# Nanobody variants against a Streptomyces DUF2750 domain-containing protein

Target sequence: MSQSGSQAAAFFRDVRTSRVVWLVRKDEGSPTHLSADGTRSFPFWSTSPRAQRAAKIWGHGLQVDSMPLGTWCDLVLPDAARDGLVIGTNWSGPRLVGWSFTPGEVLNRLAADS

Starting nanobody, numbered sequentially along the chain: QVQLVESGGGLVQPGGSLRLSCAASGRFFVVYRMNWVRQPPGKGLEWVSGINMNGDSATYADSVEGRFTIIRDNDKKMVYLQMTSLKTEDTAVYYCAKRGSSRRVGGLDYEGQGTQVTVSS

Modelled complex:
Amino acid sequence: MSQSGSQAAAFFRDVRTSRVVWLVRKDEGSPTHLSADGTRSFPFWSTSPRAQRAAKIWGHGLQVDSMPLGTWCDLVLPDAARDGLVIGTNWSGPRLVGWSFTPGEVLNRLAADS
Amino acid sequence: QVQLVESGGGLVQPGGSLRLSCAASGRFFVVYRMNWVRQPPGKGLEWVSGINMNGDSATYADSVEGRFTIIRDNDKKMVYLQMTSLKTEDTAVYYCAKRGSSRRVGGLDYEGQGTQVTVSS
């Protein structure tokens, strides 16, 4: 399994156990990534160390923060769906690459992986 | 993105209390750190208080610490400022702000008309 695929699998496993989702942000908000095909991703991480590494790689001034999984599912995922964003999961490496899923796919994976 | 509307100001005597409300609309409210700032008559903006995304860590300017409490309700998209032991020096227009350095200089953004708090005997 590629490093990106392994990191994505770890996202779903980890957040089901910890019930916490991590993100990176500055005071003016969280960065997103626009892919060549026009898809915009909003990335999240399953642990503090993963988010800290990503914040360092992505750029100066990014800080780590977290929210409960329930809050994320109830408030963030619906808004991402409305804005046409997909969810990046445990993006890593010097280019911050990884898998992205639609908000619906994220919810399905969280529900099915019991 | 997020639009902010402040309310709850008024005229109060020194030692009194008020609770300010900030109603947010738009998307991703929960992702923003939220702040209260104020503008005393004839003066510049002054940072008052800030609260993290989850509402479990708050910071305050020295002049209000121990007297003011910031609270957020992510489900209702609300931010509150509970003010007690009010002083005449607290007289100002109060704004809810979503873009915040922890400082009053340059980094804060307010988007409503604000709500007037007047503390006088």

All structures and effects on binding described here are computed predictions, not measurements.

## F28R

With F28R, the nanobody is predicted to bind far less readily than its parent, the starting design. Binder F28 rests against target F42, D79, A80 and L85 and makes a backbone hydrogen bond to D79. Arginine would bring a charge into this largely nonpolar patch, a plausible cause of the loss, although the variant cannot be placed reliably on the target.

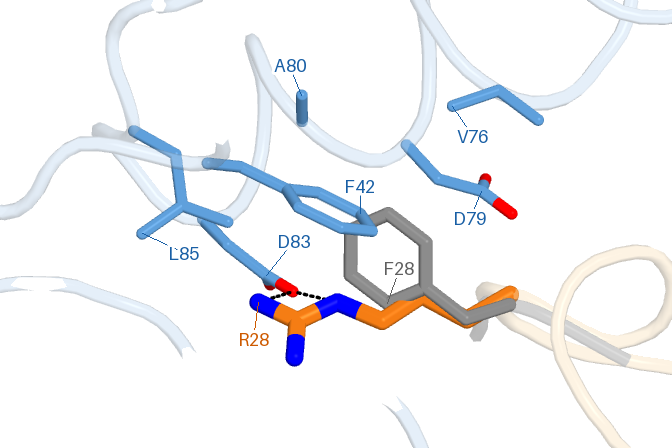
F28R beside target F42, D79, A80 and L85, with the old side chain in gray, the new one in orange and target residues in blue. Dashes in these pictures mark polar contacts in a single prediction; some don't hold up in repeat predictions, and the text doesn't count them.

## R33T/M53H

For the binder carrying R33T/M53H, predicted association is strongly disfavored relative to the parent. Binder R33 lies against target R25 and hydrogen-bonds to Q63, while binder M53 contacts target L23, D65, S66 and M67. The variant has no dependable pose. Threonine may be too short and histidine too polar or rigid, but their effects cannot be separated.

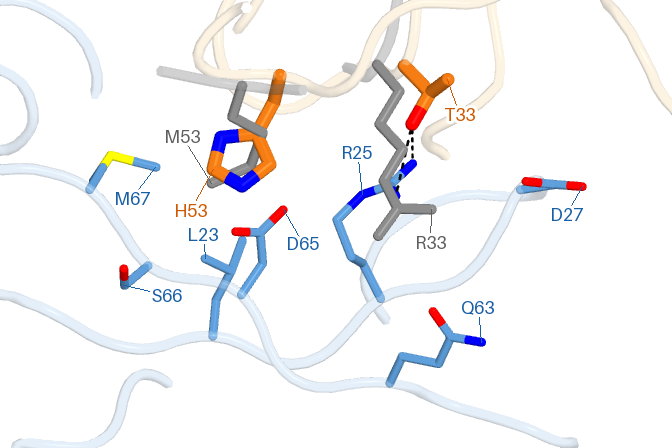
R33T/M53H with target L23, R25, Q63, D65, S66 and M67.

## F28L/R99G

The binding outlook for F28L/R99G is predicted to be strongly negative. Leucine replaces the ring that meets target F42 and L85, and glycine removes the binder side chain lying against target D27 and E28. No trustworthy complex emerges, and either mutation could be responsible.

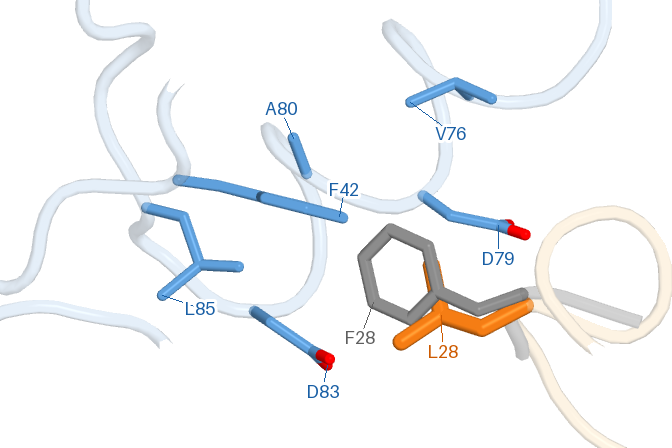
F28L, overlaid on the parent's pose, among target F42, D79, A80 and L85.

## R27H

Predicted binding with R27H holds about level, and the parent is kept. Binder R27 forms a salt bridge with target D83 and touches D79 and the like-charged R82. Histidine contacts all three and hydrogen-bonds to D83, which binder F28 now also touches. These contacts, perhaps with less repulsion from target R82, may offset the lost salt bridge.

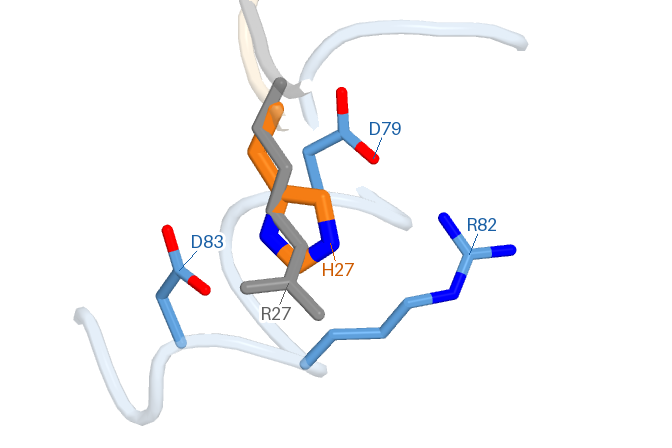
R27H next to target D79, R82 and D83.

## F28V

With F28V, modelled binding goes down sharply, leaving no reliable pose. Valine is nonpolar, but it is short and branched near the backbone, so it probably cannot span target F42, A80 and L85 as phenylalanine does. Hydrophobicity alone appears insufficient at binder position 28.

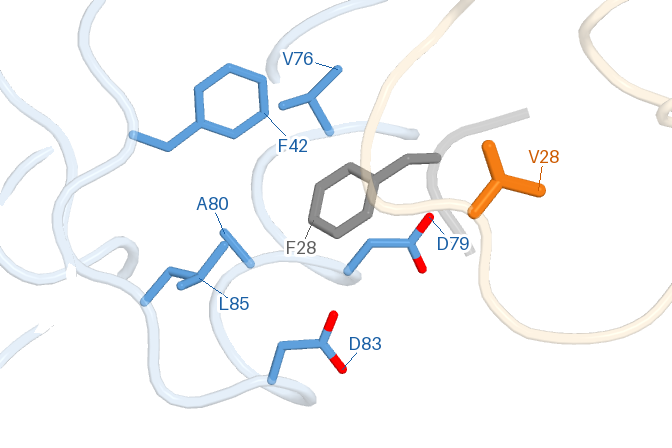
F28V, overlaid on the parent's pose, facing target F42, D79, A80 and L85.

## R27L/G100L

R27L/G100L is predicted to hurt binding severely. Leucine at binder position 27 can form neither a salt bridge nor a side-chain hydrogen bond with target D83. Binder G100 only grazes target D27, and a bulkier residue there could crowd the interface or distort its own loop. Without a credible pose, neither explanation can be singled out.

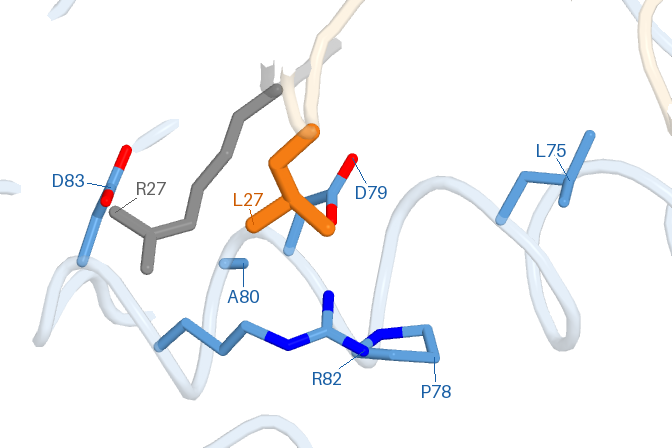
R27L, overlaid on the parent's pose, near target D79, R82 and D83.

## R33Y/S101L

With R33Y/S101L, the nanobody is expected to bind more readily, and this variant becomes the parent. Binder R33 holds a positive charge close to target R25. Tyrosine keeps the packing against R25 without that charge, and exchanges the hydrogen bond to target Q63 for packing and a hydrogen bond with D65.

Binder S101 only brushes target D27, and L101 makes no consistent target contact. The contacts therefore suggest position 33 as the source of the gain, although the paired mutations leave this unproven.

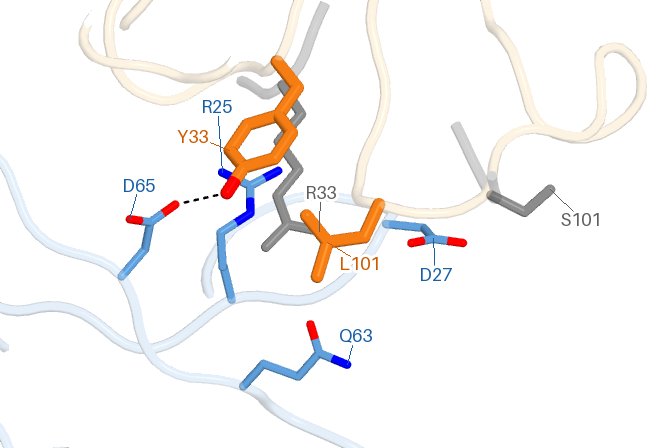
R33Y/S101L with target R25, D27, Q63 and D65.

## F28V in the R33Y/S101L background

When the new parent carries F28V, computed association is strongly disfavored. The parent's F28 touches target V76 as well as F42, D79, A80 and L85, whereas the valine variant finds no convincing position. The mutations at binder positions 33 and 101 apparently cannot make up for the missing ring.

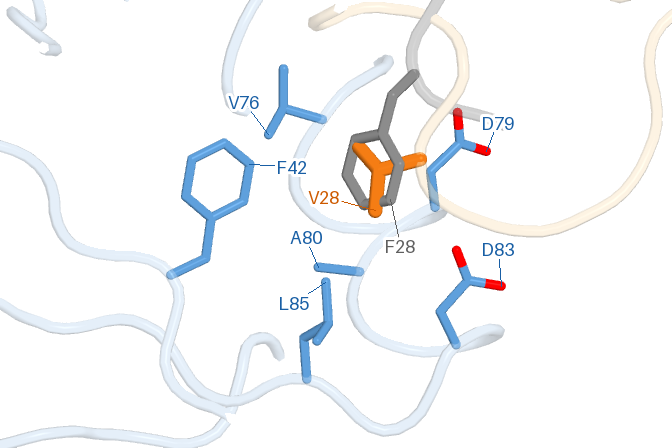
F28V among target F42, V76, D79, A80 and L85.

## M53D

For M53D, the predicted outlook is far worse than for the parent. Binder M53 lies across target L23, D65, S66 and M67. Aspartate shortens this flexible, nonpolar side chain and would put a negative charge near target D65. Lost packing and repulsion are both plausible, though the variant's pose is too uncertain to show either.

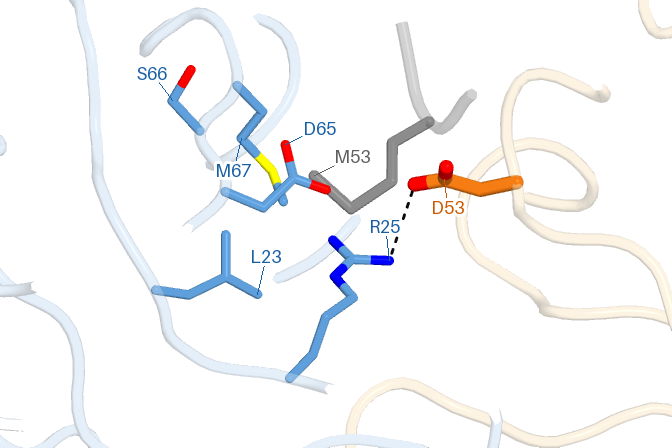
M53D beside target L23, D65, S66 and M67.

## N54F/L101S

Modelled binding with N54F/L101S worsens greatly, and no dependable complex forms. Binder N54 hydrogen-bonds to the backbone of target S66, which a phenylalanine side chain cannot do. L101S restores the starting serine at a position where leucine has no lasting target contact. N54F is thus the likelier cause, but it is not tested alone.

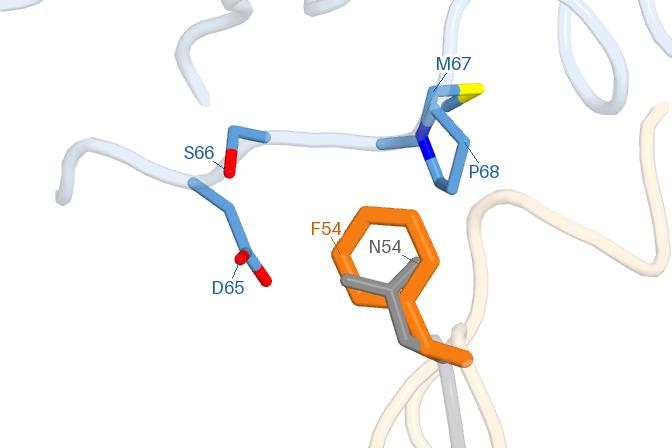
N54F near target D65, S66, M67 and P68.

## Y33F

With Y33F, predicted binding goes down. The binder's ring still rests on target R25, but removing the hydroxyl loses both the hydrogen bond and the packing with target D65. This single mutation suggests that tyrosine's polar tip adds something beyond the aromatic ring.

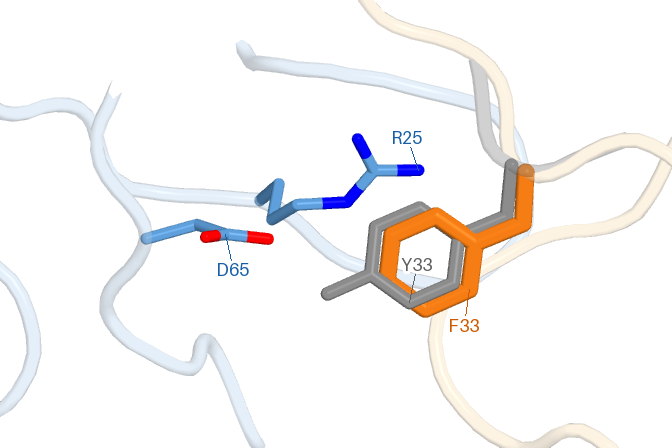
Y33F with target R25 and D65.

## L101F

L101F neither helps nor hurts computed binding appreciably, so the parent keeps leucine. Neither side chain at binder position 101 stays in contact with the target, which probably explains why the exchange matters so little.

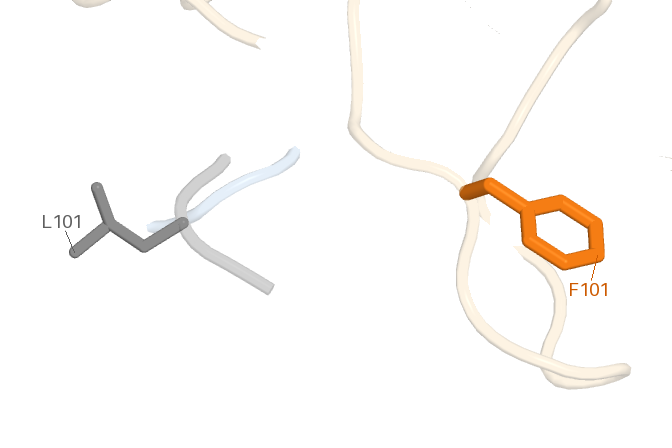
L101F, with the parent overlaid on the variant's pose and no target residue near enough to draw.

## M53K

With M53K, the nanobody is predicted to bind far less readily and has no reliable placement. Lysine is about as long as methionine and could in principle pair with target D65, but it would also carry a charge toward the nonpolar L23 and M67. Since both charges fare poorly at binder position 53, uncharged packing appears to be what this site rewards.

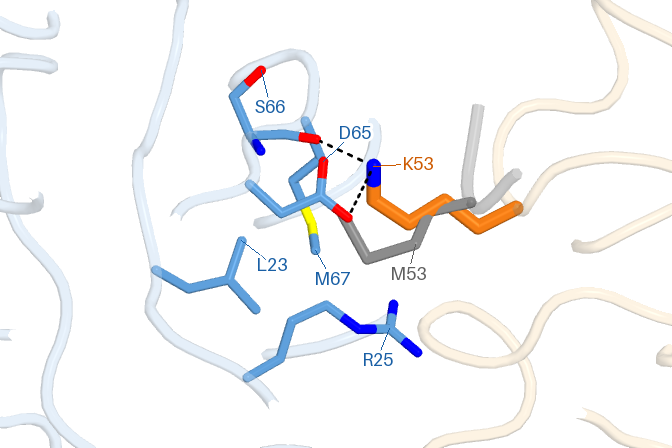
M53K beside target L23, D65, S66 and M67.

## M53D/R99G

For the binder carrying M53D/R99G, modelled association is heavily disfavored, with no well-defined pose. In this parent, binder R99 forms a salt bridge with target D27, which glycine cannot keep. M53D already causes a large predicted loss alone, so the variant says little about the value of R99.

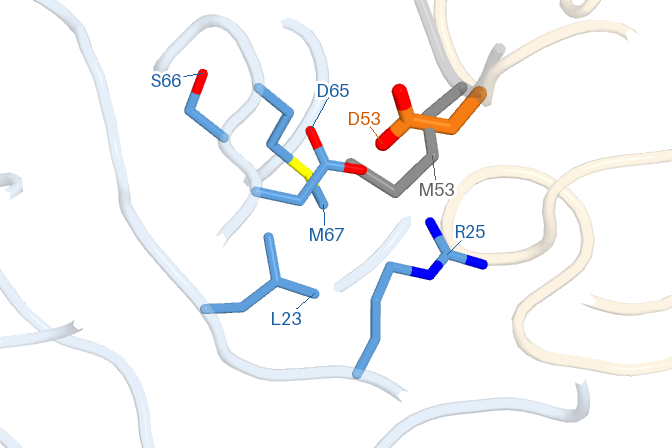
M53D from the double mutant, with target L23, D65, S66 and M67.

## R27D/F28L

The computed outlook for R27D/F28L is strongly negative. Aspartate at binder position 27 would face the acidic target residues D79 and D83, replacing a salt bridge with likely repulsion. Leucine at position 28 again removes the ring from the target patch around F42. The variant cannot be positioned with confidence, and each mutation's share of the loss is unknown.

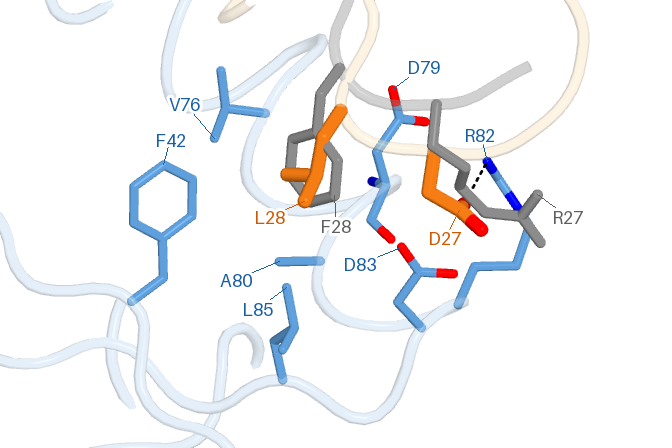
R27D/F28L with target F42, D79, A80, R82, D83 and L85.

## V31L

Predicted binding with V31L improves, and the mutation joins R33Y/S101L in the parent. Binder position 31 keeps its backbone hydrogen bond to target R25, and the longer leucine now reaches target F42, which binder F28 also contacts. Extending this nonpolar cluster probably accounts for the gain, even though binder M53 loses its contact with target L23.

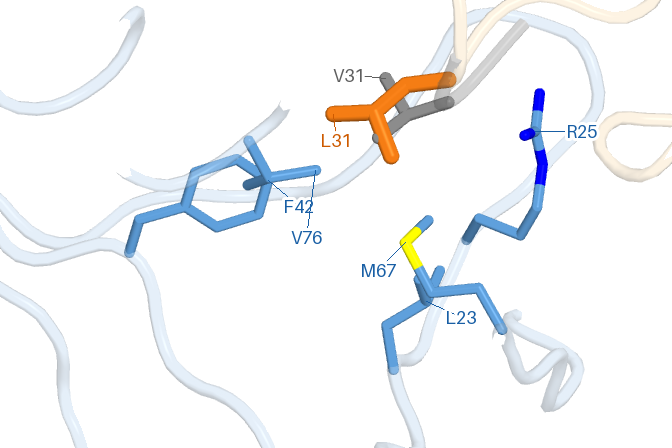
V31L among target L23, R25, F42, M67 and V76.

## F28R in the V31L/R33Y/S101L background

With F28R on this parent, expected binding goes down steeply. Here the nanobody shifts to a different pose. Binder R28 forms a salt bridge with target D79 and touches L75, giving up phenylalanine's contacts with F42, A80 and L85.

Binder R27 moves onto target L75 and loses D79, R82 and its salt bridge with D83, while binder L31 picks up target M67 and L75. The new contacts seem a poor trade for the aromatic anchor.

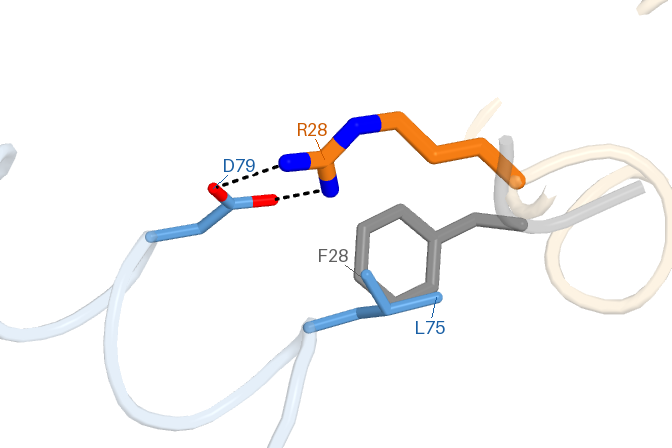
F28R near target L75 and D79, with the parent overlaid on the variant's pose.

## R27P/L101I

R27P/L101I is predicted to hurt binding. Proline at binder position 27 still touches target D79 but loses the contact with R82 and the salt bridge with D83, and it may also constrain the loop. Binder I101, like leucine, has no persistent target contact. R27P is the more likely cause, though the pair does not isolate it.

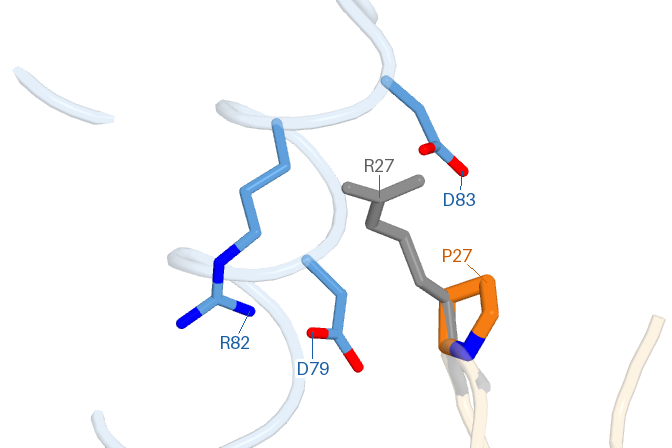
R27P next to target D79, R82 and D83.

## V31L/R33Y/S101L

The best design overall carries V31L/R33Y/S101L. It is predicted to bind far better than the starting nanobody, with moderate confidence in the modelled interface.

Final sequence: QVQLVESGGGLVQPGGSLRLSCAASGRFFVLYYMNWVRQPPGKGLEWVSGINMNGDSATYADSVEGRFTIIRDNDKKMVYLQMTSLKTEDTAVYYCAKRGLSRRVGGLDYEGQGTQVTVSS

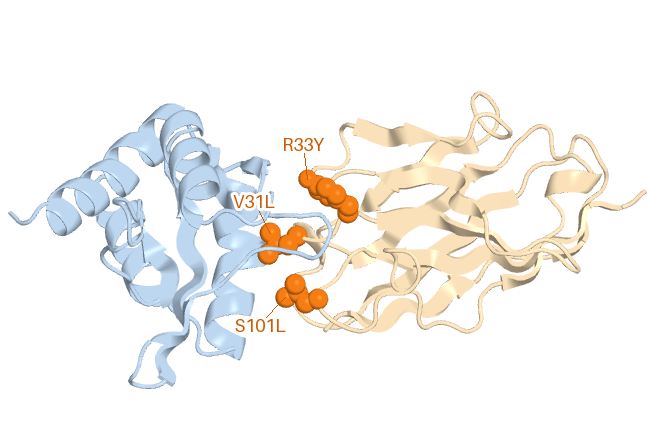
The whole final complex, with the target in pale blue, the binder in pale orange and the V31L/R33Y/S101L side chains as orange spheres.

## What the target wants from a binder

The predictions favor a nonpolar core built around binder F28, whose ring meets target F42, A80 and L85. Leucine at binder position 31 adds to the packing on F42, and binder V30, which is never varied, contacts target L75. Binder position 53 favors methionine, an uncharged side chain lying against target D65 and M67.

Around this core, the predictions favor specific polar partners. Binder position 33 does best with tyrosine, which rests on target R25 and hydrogen-bonds to D65. Binder position 27 accepts arginine or histidine, both of which engage target D83. Binder N54 is probably worth keeping for its bond to the target S66 backbone, while position 101 takes leucine or phenylalanine about equally well.

The clearest things to avoid in the binder, by these predictions, are valine or arginine at 28, either charge at 53 and loss of the hydroxyl at 33. Leucine, aspartate or proline at 27, along with F28L, N54F, R99G and G100L, also warrant caution, although they appear only in double mutants.